Engineer: The target is a group-specific protein from Bacillus, possibly a single domain of it: MISVKSYIKNDKIITSLDNIESNFLEYFIHFDNAKCLELVIDFDYMEGAIIINYYGNTILGFKELDMIDQLWSYFINAIEELFENQNDVSFDFPDQPLEVKMQVISQEQILLSIAGEKTCFNKDELLLTLLKGAENFFDILKECPDEYLVEQSNNELKRIEKLLNKLNI

The starting design is a 70-residue minibinder: MVRLLVEVAASQFKSFTSRNPEAKELLERMEASDDDEEIKELIKEFVEVLEENKEEYGIENQKPFADMVN

Co-folded model of the target and the binder:
Amino acid sequence: MISVKSYIKNDKIITSLDNIESNFLEYFIHFDNAKCLELVIDFDYMEGAIIINYYGNTILGFKELDMIDQLWSYFINAIEELFENQNDVSFDFPDQPLEVKMQVISQEQILLSIAGEKTCFNKDELLLTLLKGAENFFDILKECPDEYLVEQSNNELKRIEKLLNKLNI
Amino acid sequence: MVRLLVEVAASQFKSFTSRNPEAKELLERMEASDDDEEIKELIKEFVEVLEENKEEYGIENQKPFADMVN
Repeated sequence: MISVKSYIKNDKIITSLDNIESNFLEYFIHFDNAKCLELVIDFDYMEGAIIINYYGNTILGFKELDMIDQLWSYFINAIEELFENQNDVSFDFPDQPLEVKMQVISQEQILLSIAGEKTCFNKDELLLTLLKGAENFFDILKECPDEYLVEQSNNELKRIEKLLNKLNI
Repeated sequence: MVRLLVEVAASQFKSFTSRNPEAKELLERMEASDDDEEIKELIKEFVEVLEENKEEYGIENQKPFADMVN
């Protein structure tokens, strides 16, 4: 089972990432409803983490915090490229040289690589879970007071809907 | 393709191979080999070890990898 969750960073300064996976509640808020928007420090600088777990194994964790709205947009871009005749797509995180790579192996298998650490997934299961995670994130963000982010969120949701239709789910 | 399978085995099942000596030995042998046919056989043995241990060690994420080998 693949699980994807979005967290946003609070205003506390992280001085060490060594124990972040066990003490993340000190720094992060689960971005699961529109009330979370009241806790956003700066809509122009939304730090957060996309948490990907695969049967209890962490694929992407709190150490990989970055500009979460841009990071979700980059994931959507990569998935679009996979549907546009690319079997091998990659991007770096917005603010760090952390490479994400997706390699379609067959109709049923895809490799997700995070900083070179490779994991084999069922293709449709991974893509669906990522797209639903992005959908949940932008469904919340579209309610924010920042007109630019509302427009961005609505545009991302349209892209996600088209991609979900291509998965025939 | 053979070398990609070795890379995936090494990264995806790192926790399991650190705890299972048979799996660790198989991984070390496939990483050291330069004979693709030997590596294919070692990978098949590795998949068998994963299947035998999946419930005890909670390795339920092995199926897509096992299918890629076949």

Where do they meet?

Analyst: Mostly on the target's strands. The binder's helix 1 lies against target Leu111 and the stretch from Glu117 to Cys120. A binder loop reaches target Tyr54 and Tyr55, and helix 4 rests on target Ile105, Leu111, Cys120 and Phe121. The structures and the effect of every change are computed, not measured. Each variant is compared with the best design so far, the reference.

Engineer: Gain, loss or no change from E60Y?

Analyst: No change is predicted. Binder Glu60, in the loop, rests against target Tyr55, and the new tyrosine does likewise. An aromatic ring seems to add little to this contact, and the starting design remains the reference.

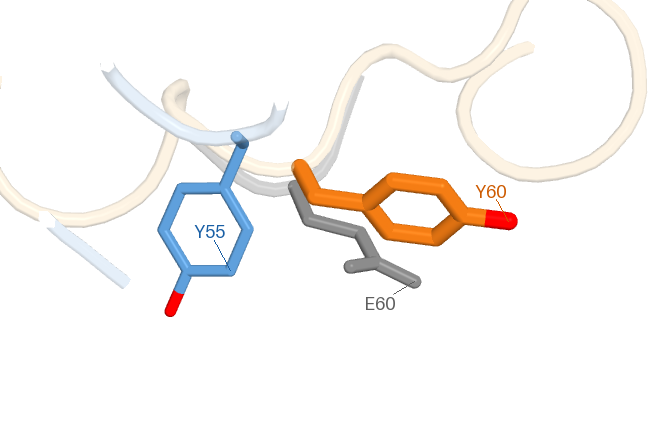
E60Y beside target Tyr55, with the old side chain gray, the new one orange and the target's residues blue. Dashes in these pictures mark polar contacts in a single prediction; some don't hold up in repeat predictions, and the text doesn't count them.

Engineer: Give me a call on N61D: keep, cut, or indifferent?

Analyst: Indifferent; predicted binding is flat. Binder Asn61, next along the loop, sits against target Tyr54 and Tyr55. Aspartate has nearly the same shape and keeps those contacts, with no evident benefit from its charge in this sequence. The reference stays.

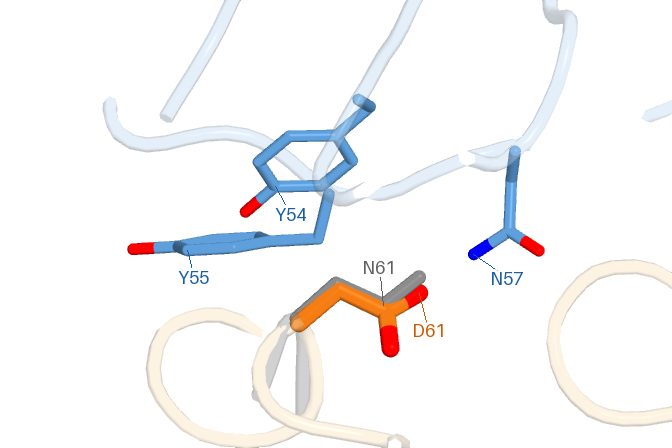
N61D with target Tyr54, Tyr55 and Asn57.

Engineer: What does E60R do to the binder's affinity for the target?

Analyst: Raises it, by prediction. Arg60 lies against target Tyr55 as glutamate did, and over in helix 1, binder Glu7 now packs against target Lys118. Arginine's flat, positive tip can interact favorably with an aromatic ring, and the target is acidic overall, so charge may explain why it helps where tyrosine does not. E60R enters the reference.

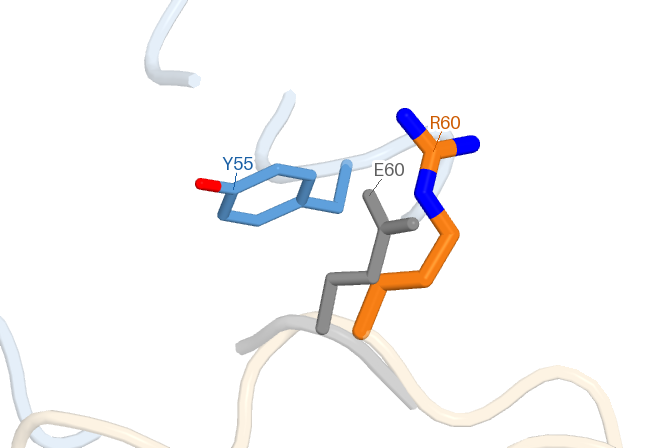
E60R beside target Tyr55.

Engineer: I'm planning to introduce V8E. What happens to binding?

Analyst: Predicted binding decreases sharply. Binder Val8, in helix 1, nestles against target Leu111 and Lys118, while the glutamate variant has no reliable placement. Burying a charge beside leucine probably costs more than the nearby lysine can repay.

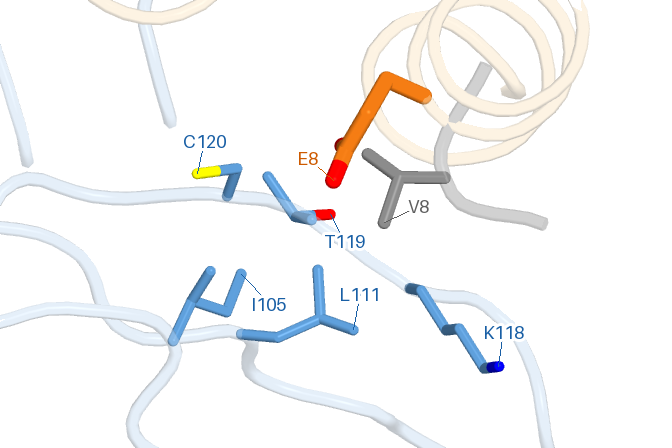
V8E with target Ile105, Leu111, Lys118, Thr119 and Cys120.

Engineer: Gain, loss or no change from S11A?

Analyst: A large predicted loss. Binder Ser11, in helix 1, touches target Glu117 and hydrogen-bonds to the backbone of target Lys118. Alanine lacks only the hydroxyl, yet the docking becomes uncertain, which suggests that this bond helps position the helix on the strand.

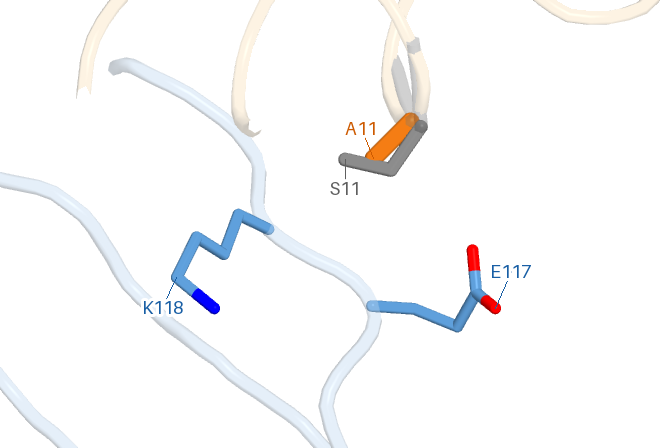
S11A laid onto the reference pose, with target Glu117 and Lys118.

Engineer: And Q12F: keep, cut, or indifferent?

Analyst: Cut; modelled binding worsens greatly. Binder Gln12, also in helix 1, lies against target Thr119 and hydrogen-bonds to the backbone of target Cys120. Phenylalanine cannot make that bond and may crowd the strand. No dependable complex emerges.

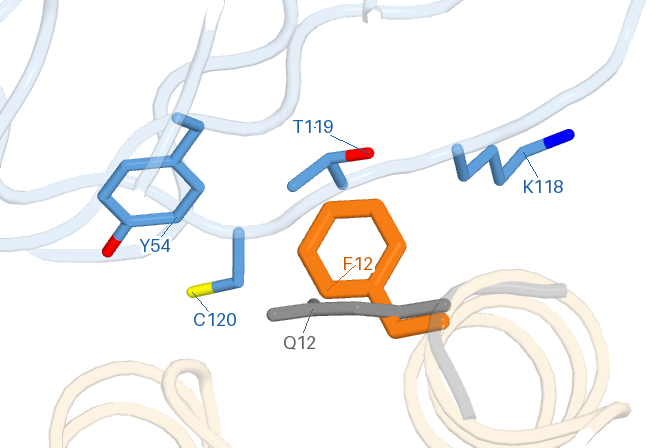
Q12F laid onto the reference pose, with target Tyr54, Lys118, Thr119 and Cys120.

Engineer: What does L4I do to affinity?

Analyst: Lowers it a great deal, in the prediction. In the reference, binder Leu4, early in helix 1, fits against target Gln103, Leu111 and Lys118. Isoleucine is just as hydrophobic, but leaves the binder's position unresolved. It branches closer to the backbone, so it may fit this patch poorly or suit the helix less well.

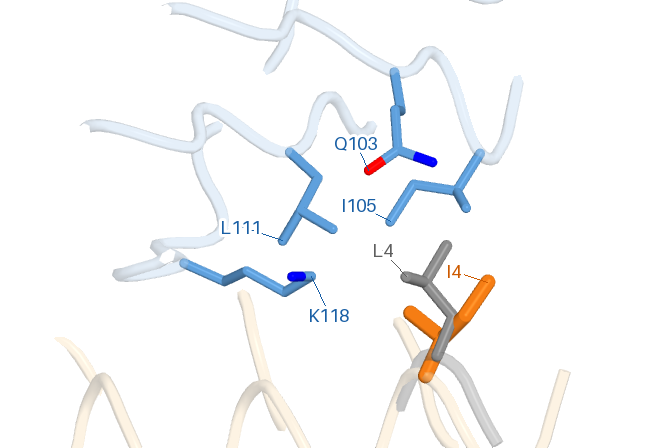
L4I with target Gln103, Ile105, Leu111 and Lys118.

Engineer: I'm planning to introduce N61D on the current reference. What happens to binding?

Analyst: Binding is expected to increase. Asp61 touches target Tyr54 and Tyr55 just as asparagine does, so the contacts don't explain the gain. What differs from the earlier variant is the neighbor, now binder Arg60 in place of Glu60. An aspartate may sit more comfortably beside a positive charge than a negative one. The reference becomes E60R+N61D.

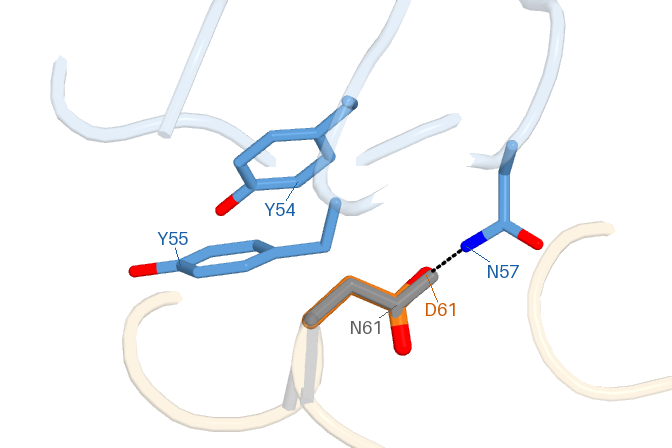
N61D in the Arg60 design, with target Tyr54, Tyr55 and Asn57.

Engineer: Gain, loss or no change from D61L?

Analyst: A heavy loss is predicted. Binder Asp61 sits against target Tyr54 and Tyr55, but leucine yields no trustworthy arrangement despite those aromatic neighbors. Asparagine and aspartate both fit, so the position seems to need a short polar side chain, perhaps to shape the loop.

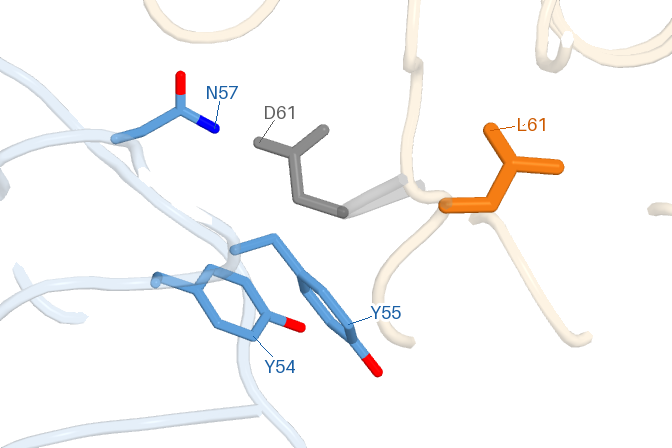
D61L laid onto the reference pose, with target Tyr54, Tyr55 and Asn57.

Engineer: Your call on M68Q: keep, cut, or indifferent?

Analyst: Cut; computed binding is far worse. Binder Met68, in helix 4, now contacts target Ile105, Gln109 and Cys120. Glutamine is similar in length, but the complex loses definition. Its polar amide probably suits the isoleucine and cysteine surface poorly.

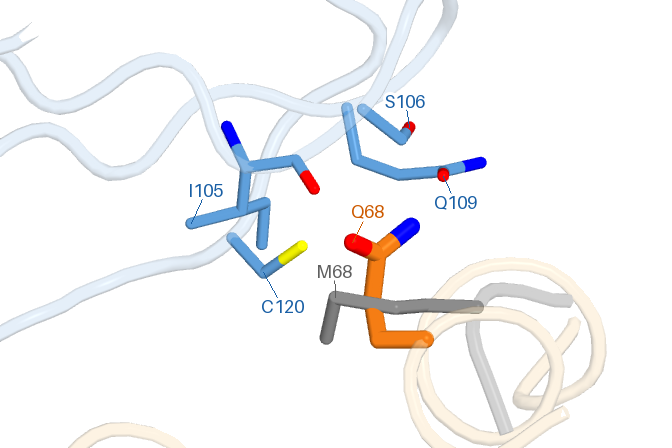
M68Q laid onto the reference pose, with target Ile105, Ser106, Gln109 and Cys120.

Engineer: What does E7M do to affinity?

Analyst: Lowers predicted affinity steeply. Binder Glu7, in helix 1, both lies along target Lys118 and forms a salt bridge with it. Methionine could supply the packing but not the charge, and the variant finds no convincing fit. That points to the salt bridge as important.

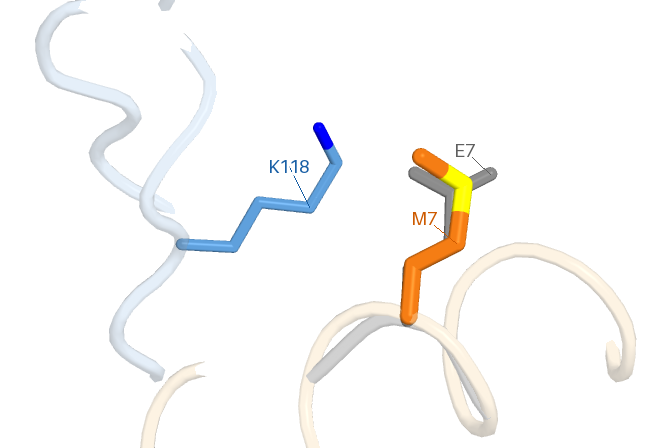
E7M laid onto the reference pose, with target Lys118.

Engineer: Suppose I introduce P64F. What happens to binding?

Analyst: It decreases markedly in the prediction. Binder Pro64, in helix 4, tucks against target Cys120 and Phe121. With phenylalanine, the binder cannot be placed with any certainty. The larger ring may not fit, or the helix may rely on proline's rigid backbone.

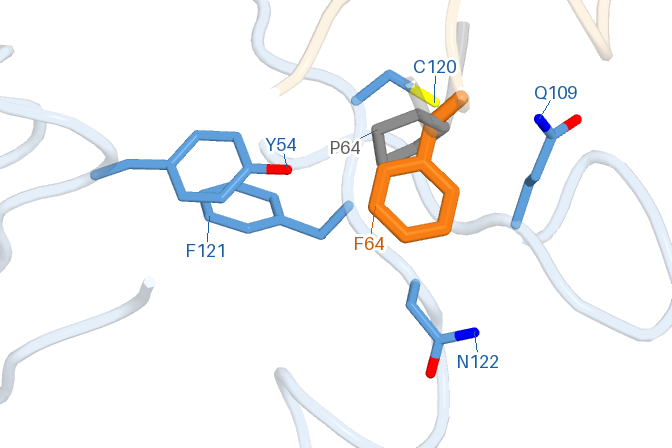
P64F with target Tyr54, Gln109, Cys120, Phe121 and Asn122.

Engineer: Gain, loss or no change from Q12L?

Analyst: A large computed loss. Leucine is much nearer in size to binder Gln12 than phenylalanine is, yet the docking is again unreliable. Neither can hydrogen-bond to the backbone of target Cys120, so the missing amide is a likelier explanation than bulk alone.

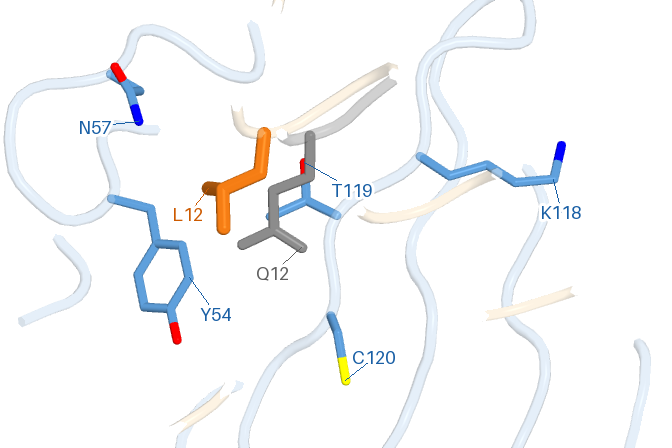
Q12L with target Tyr54, Asn57, Lys118, Thr119 and Cys120.

Engineer: Give me a call on E7S: keep, cut, or indifferent?

Analyst: Cut; predicted binding falls a long way. Serine keeps binder position 7 polar, but it is short and uncharged, so it cannot reproduce glutamate's salt bridge to target Lys118. No clear binding mode remains, and polarity alone appears insufficient.

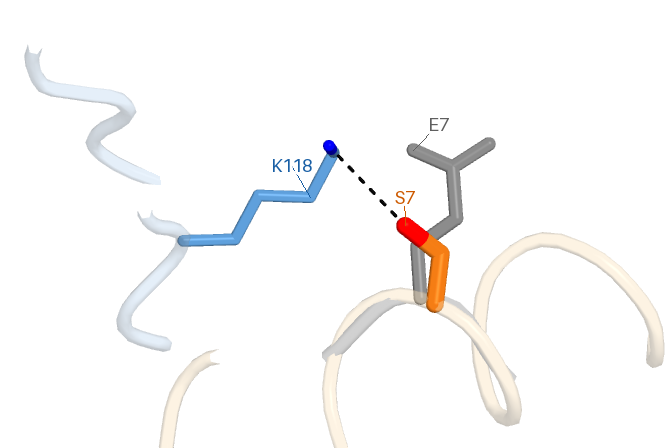
E7S beside target Lys118.

Engineer: What does E7A do to affinity?

Analyst: Lowers it severely, as modelled. Alanine favors helices, so a weakened helix 1 is an unlikely cause of the uncertain docking. Like methionine and serine, it removes the negative charge facing target Lys118, which is the simplest reading of all these variants.

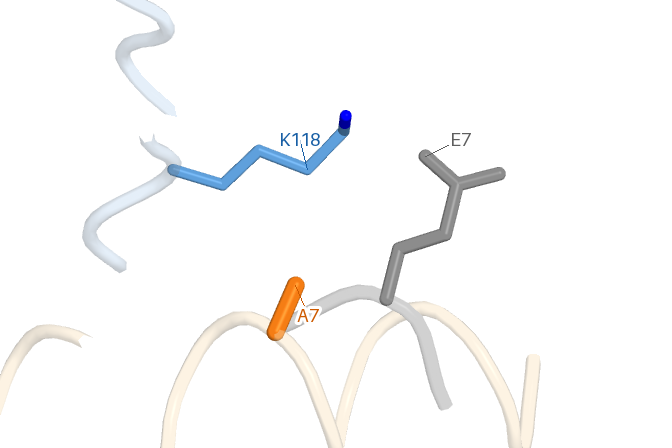
E7A beside target Lys118.

Engineer: I'm planning to introduce F65S. What happens to binding?

Analyst: Expected binding decreases drastically. Binder Phe65, in helix 4, only grazes target Cys120, yet the serine variant has no settled position. So faint a contact doesn't account for that. The ring may support the binder's own core and hold its helices in place.

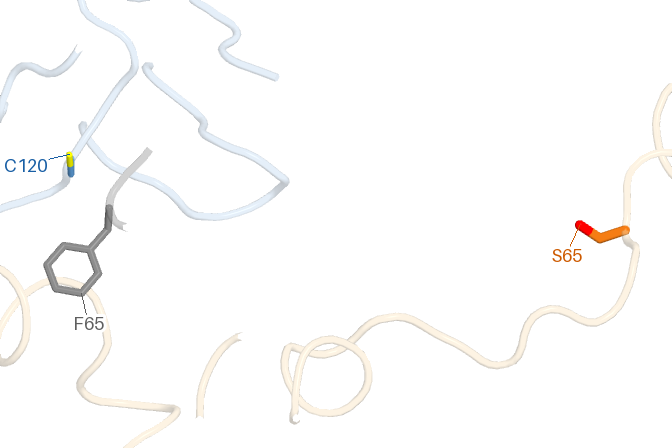
F65S laid onto the reference pose, with target Cys120.

Engineer: Gain, loss or no change from L4E?

Analyst: A major predicted loss. Glutamate puts a charge where binder Leu4 meets target Gln103, Leu111 and Lys118, and no credible complex results. Taken with the isoleucine variant, this suggests that the position needs leucine's shape as well as its nonpolar surface.

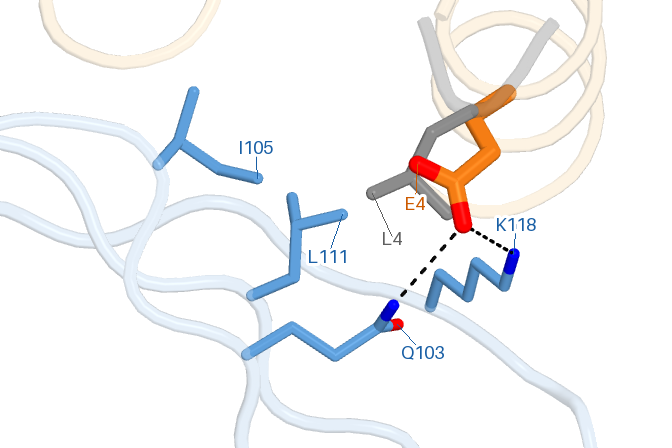
L4E with target Gln103, Ile105, Leu111 and Lys118.

Engineer: And M68L: keep, cut, or indifferent?

Analyst: Keep; predicted binding improves. Leu68 retains methionine's contacts with target Ile105 and Gln109, though it no longer reaches target Cys120. The contacts alone don't explain the gain. Leucine stays hydrophobic, unlike glutamine, and being less flexible than methionine it may cost less to fix in place. M68L joins the reference.

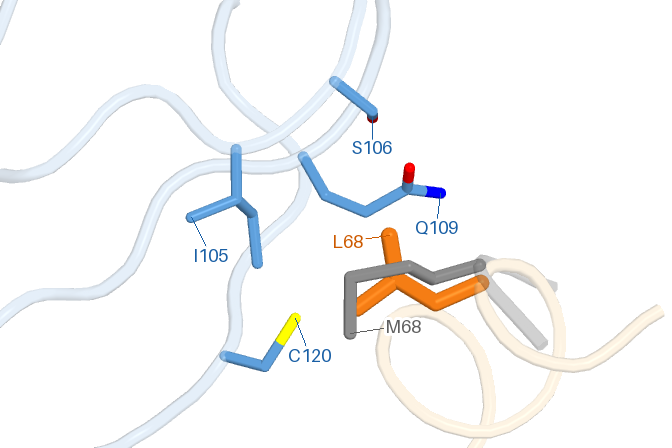
M68L with target Ile105, Ser106, Gln109 and Cys120.

Engineer: Which design comes out best overall?

Analyst: The one carrying E60R+N61D+M68L: MVRLLVEVAASQFKSFTSRNPEAKELLERMEASDDDEEIKELIKEFVEVLEENKEEYGIRDQKPFADLVN

It is predicted to bind far better than the start, with a confidently modelled interface. In this complex, binder Arg60 also hydrogen-bonds to the backbone of target Tyr55. Binder Asp61 rests on target Tyr54 and hydrogen-bonds to target Asn57, and binder Met1 touches target Ile105.

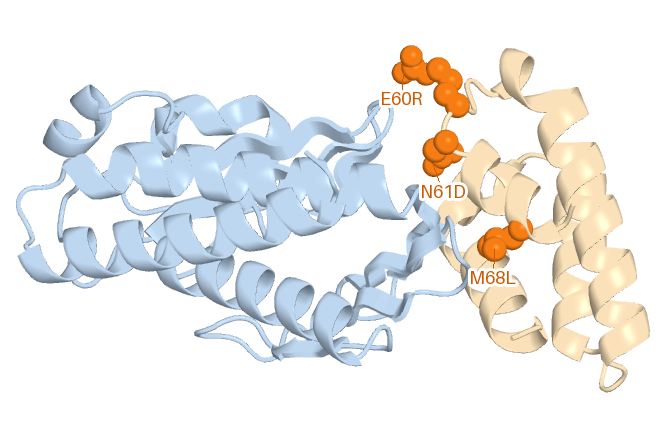
The whole final complex, with the target pale blue, the binder pale orange and the side chains that differ from the start as orange spheres.

Engineer: So what does this target want from a binder?

Analyst: The predictions favor a closely matched helix along the target's strand from Glu117 to Cys120. Binder Leu4 and Val8 supply nonpolar packing on target Leu111 and Lys118, and binder Glu7 supplies a negative charge for that lysine. Binder Ser11 and Gln12 offer hydrogen bonds to the target's backbone. Binder Lys14 pairs with target Glu117, though no variant tests it.

By the target's tyrosines, the predictions favor arginine at binder position 60, with aspartate at 61 once that arginine is present. In the binder's helix 4 they favor compact Pro64, the ring of Phe65, and leucine at 68 against target Ile105.

They argue against acidic side chains at binder positions 4 and 8, isoleucine at 4, losing the charge at 7, and nonpolar replacements at 11, 12 or 61. A bulky ring at 64, serine at 65 and a polar amide at 68 are also disfavored.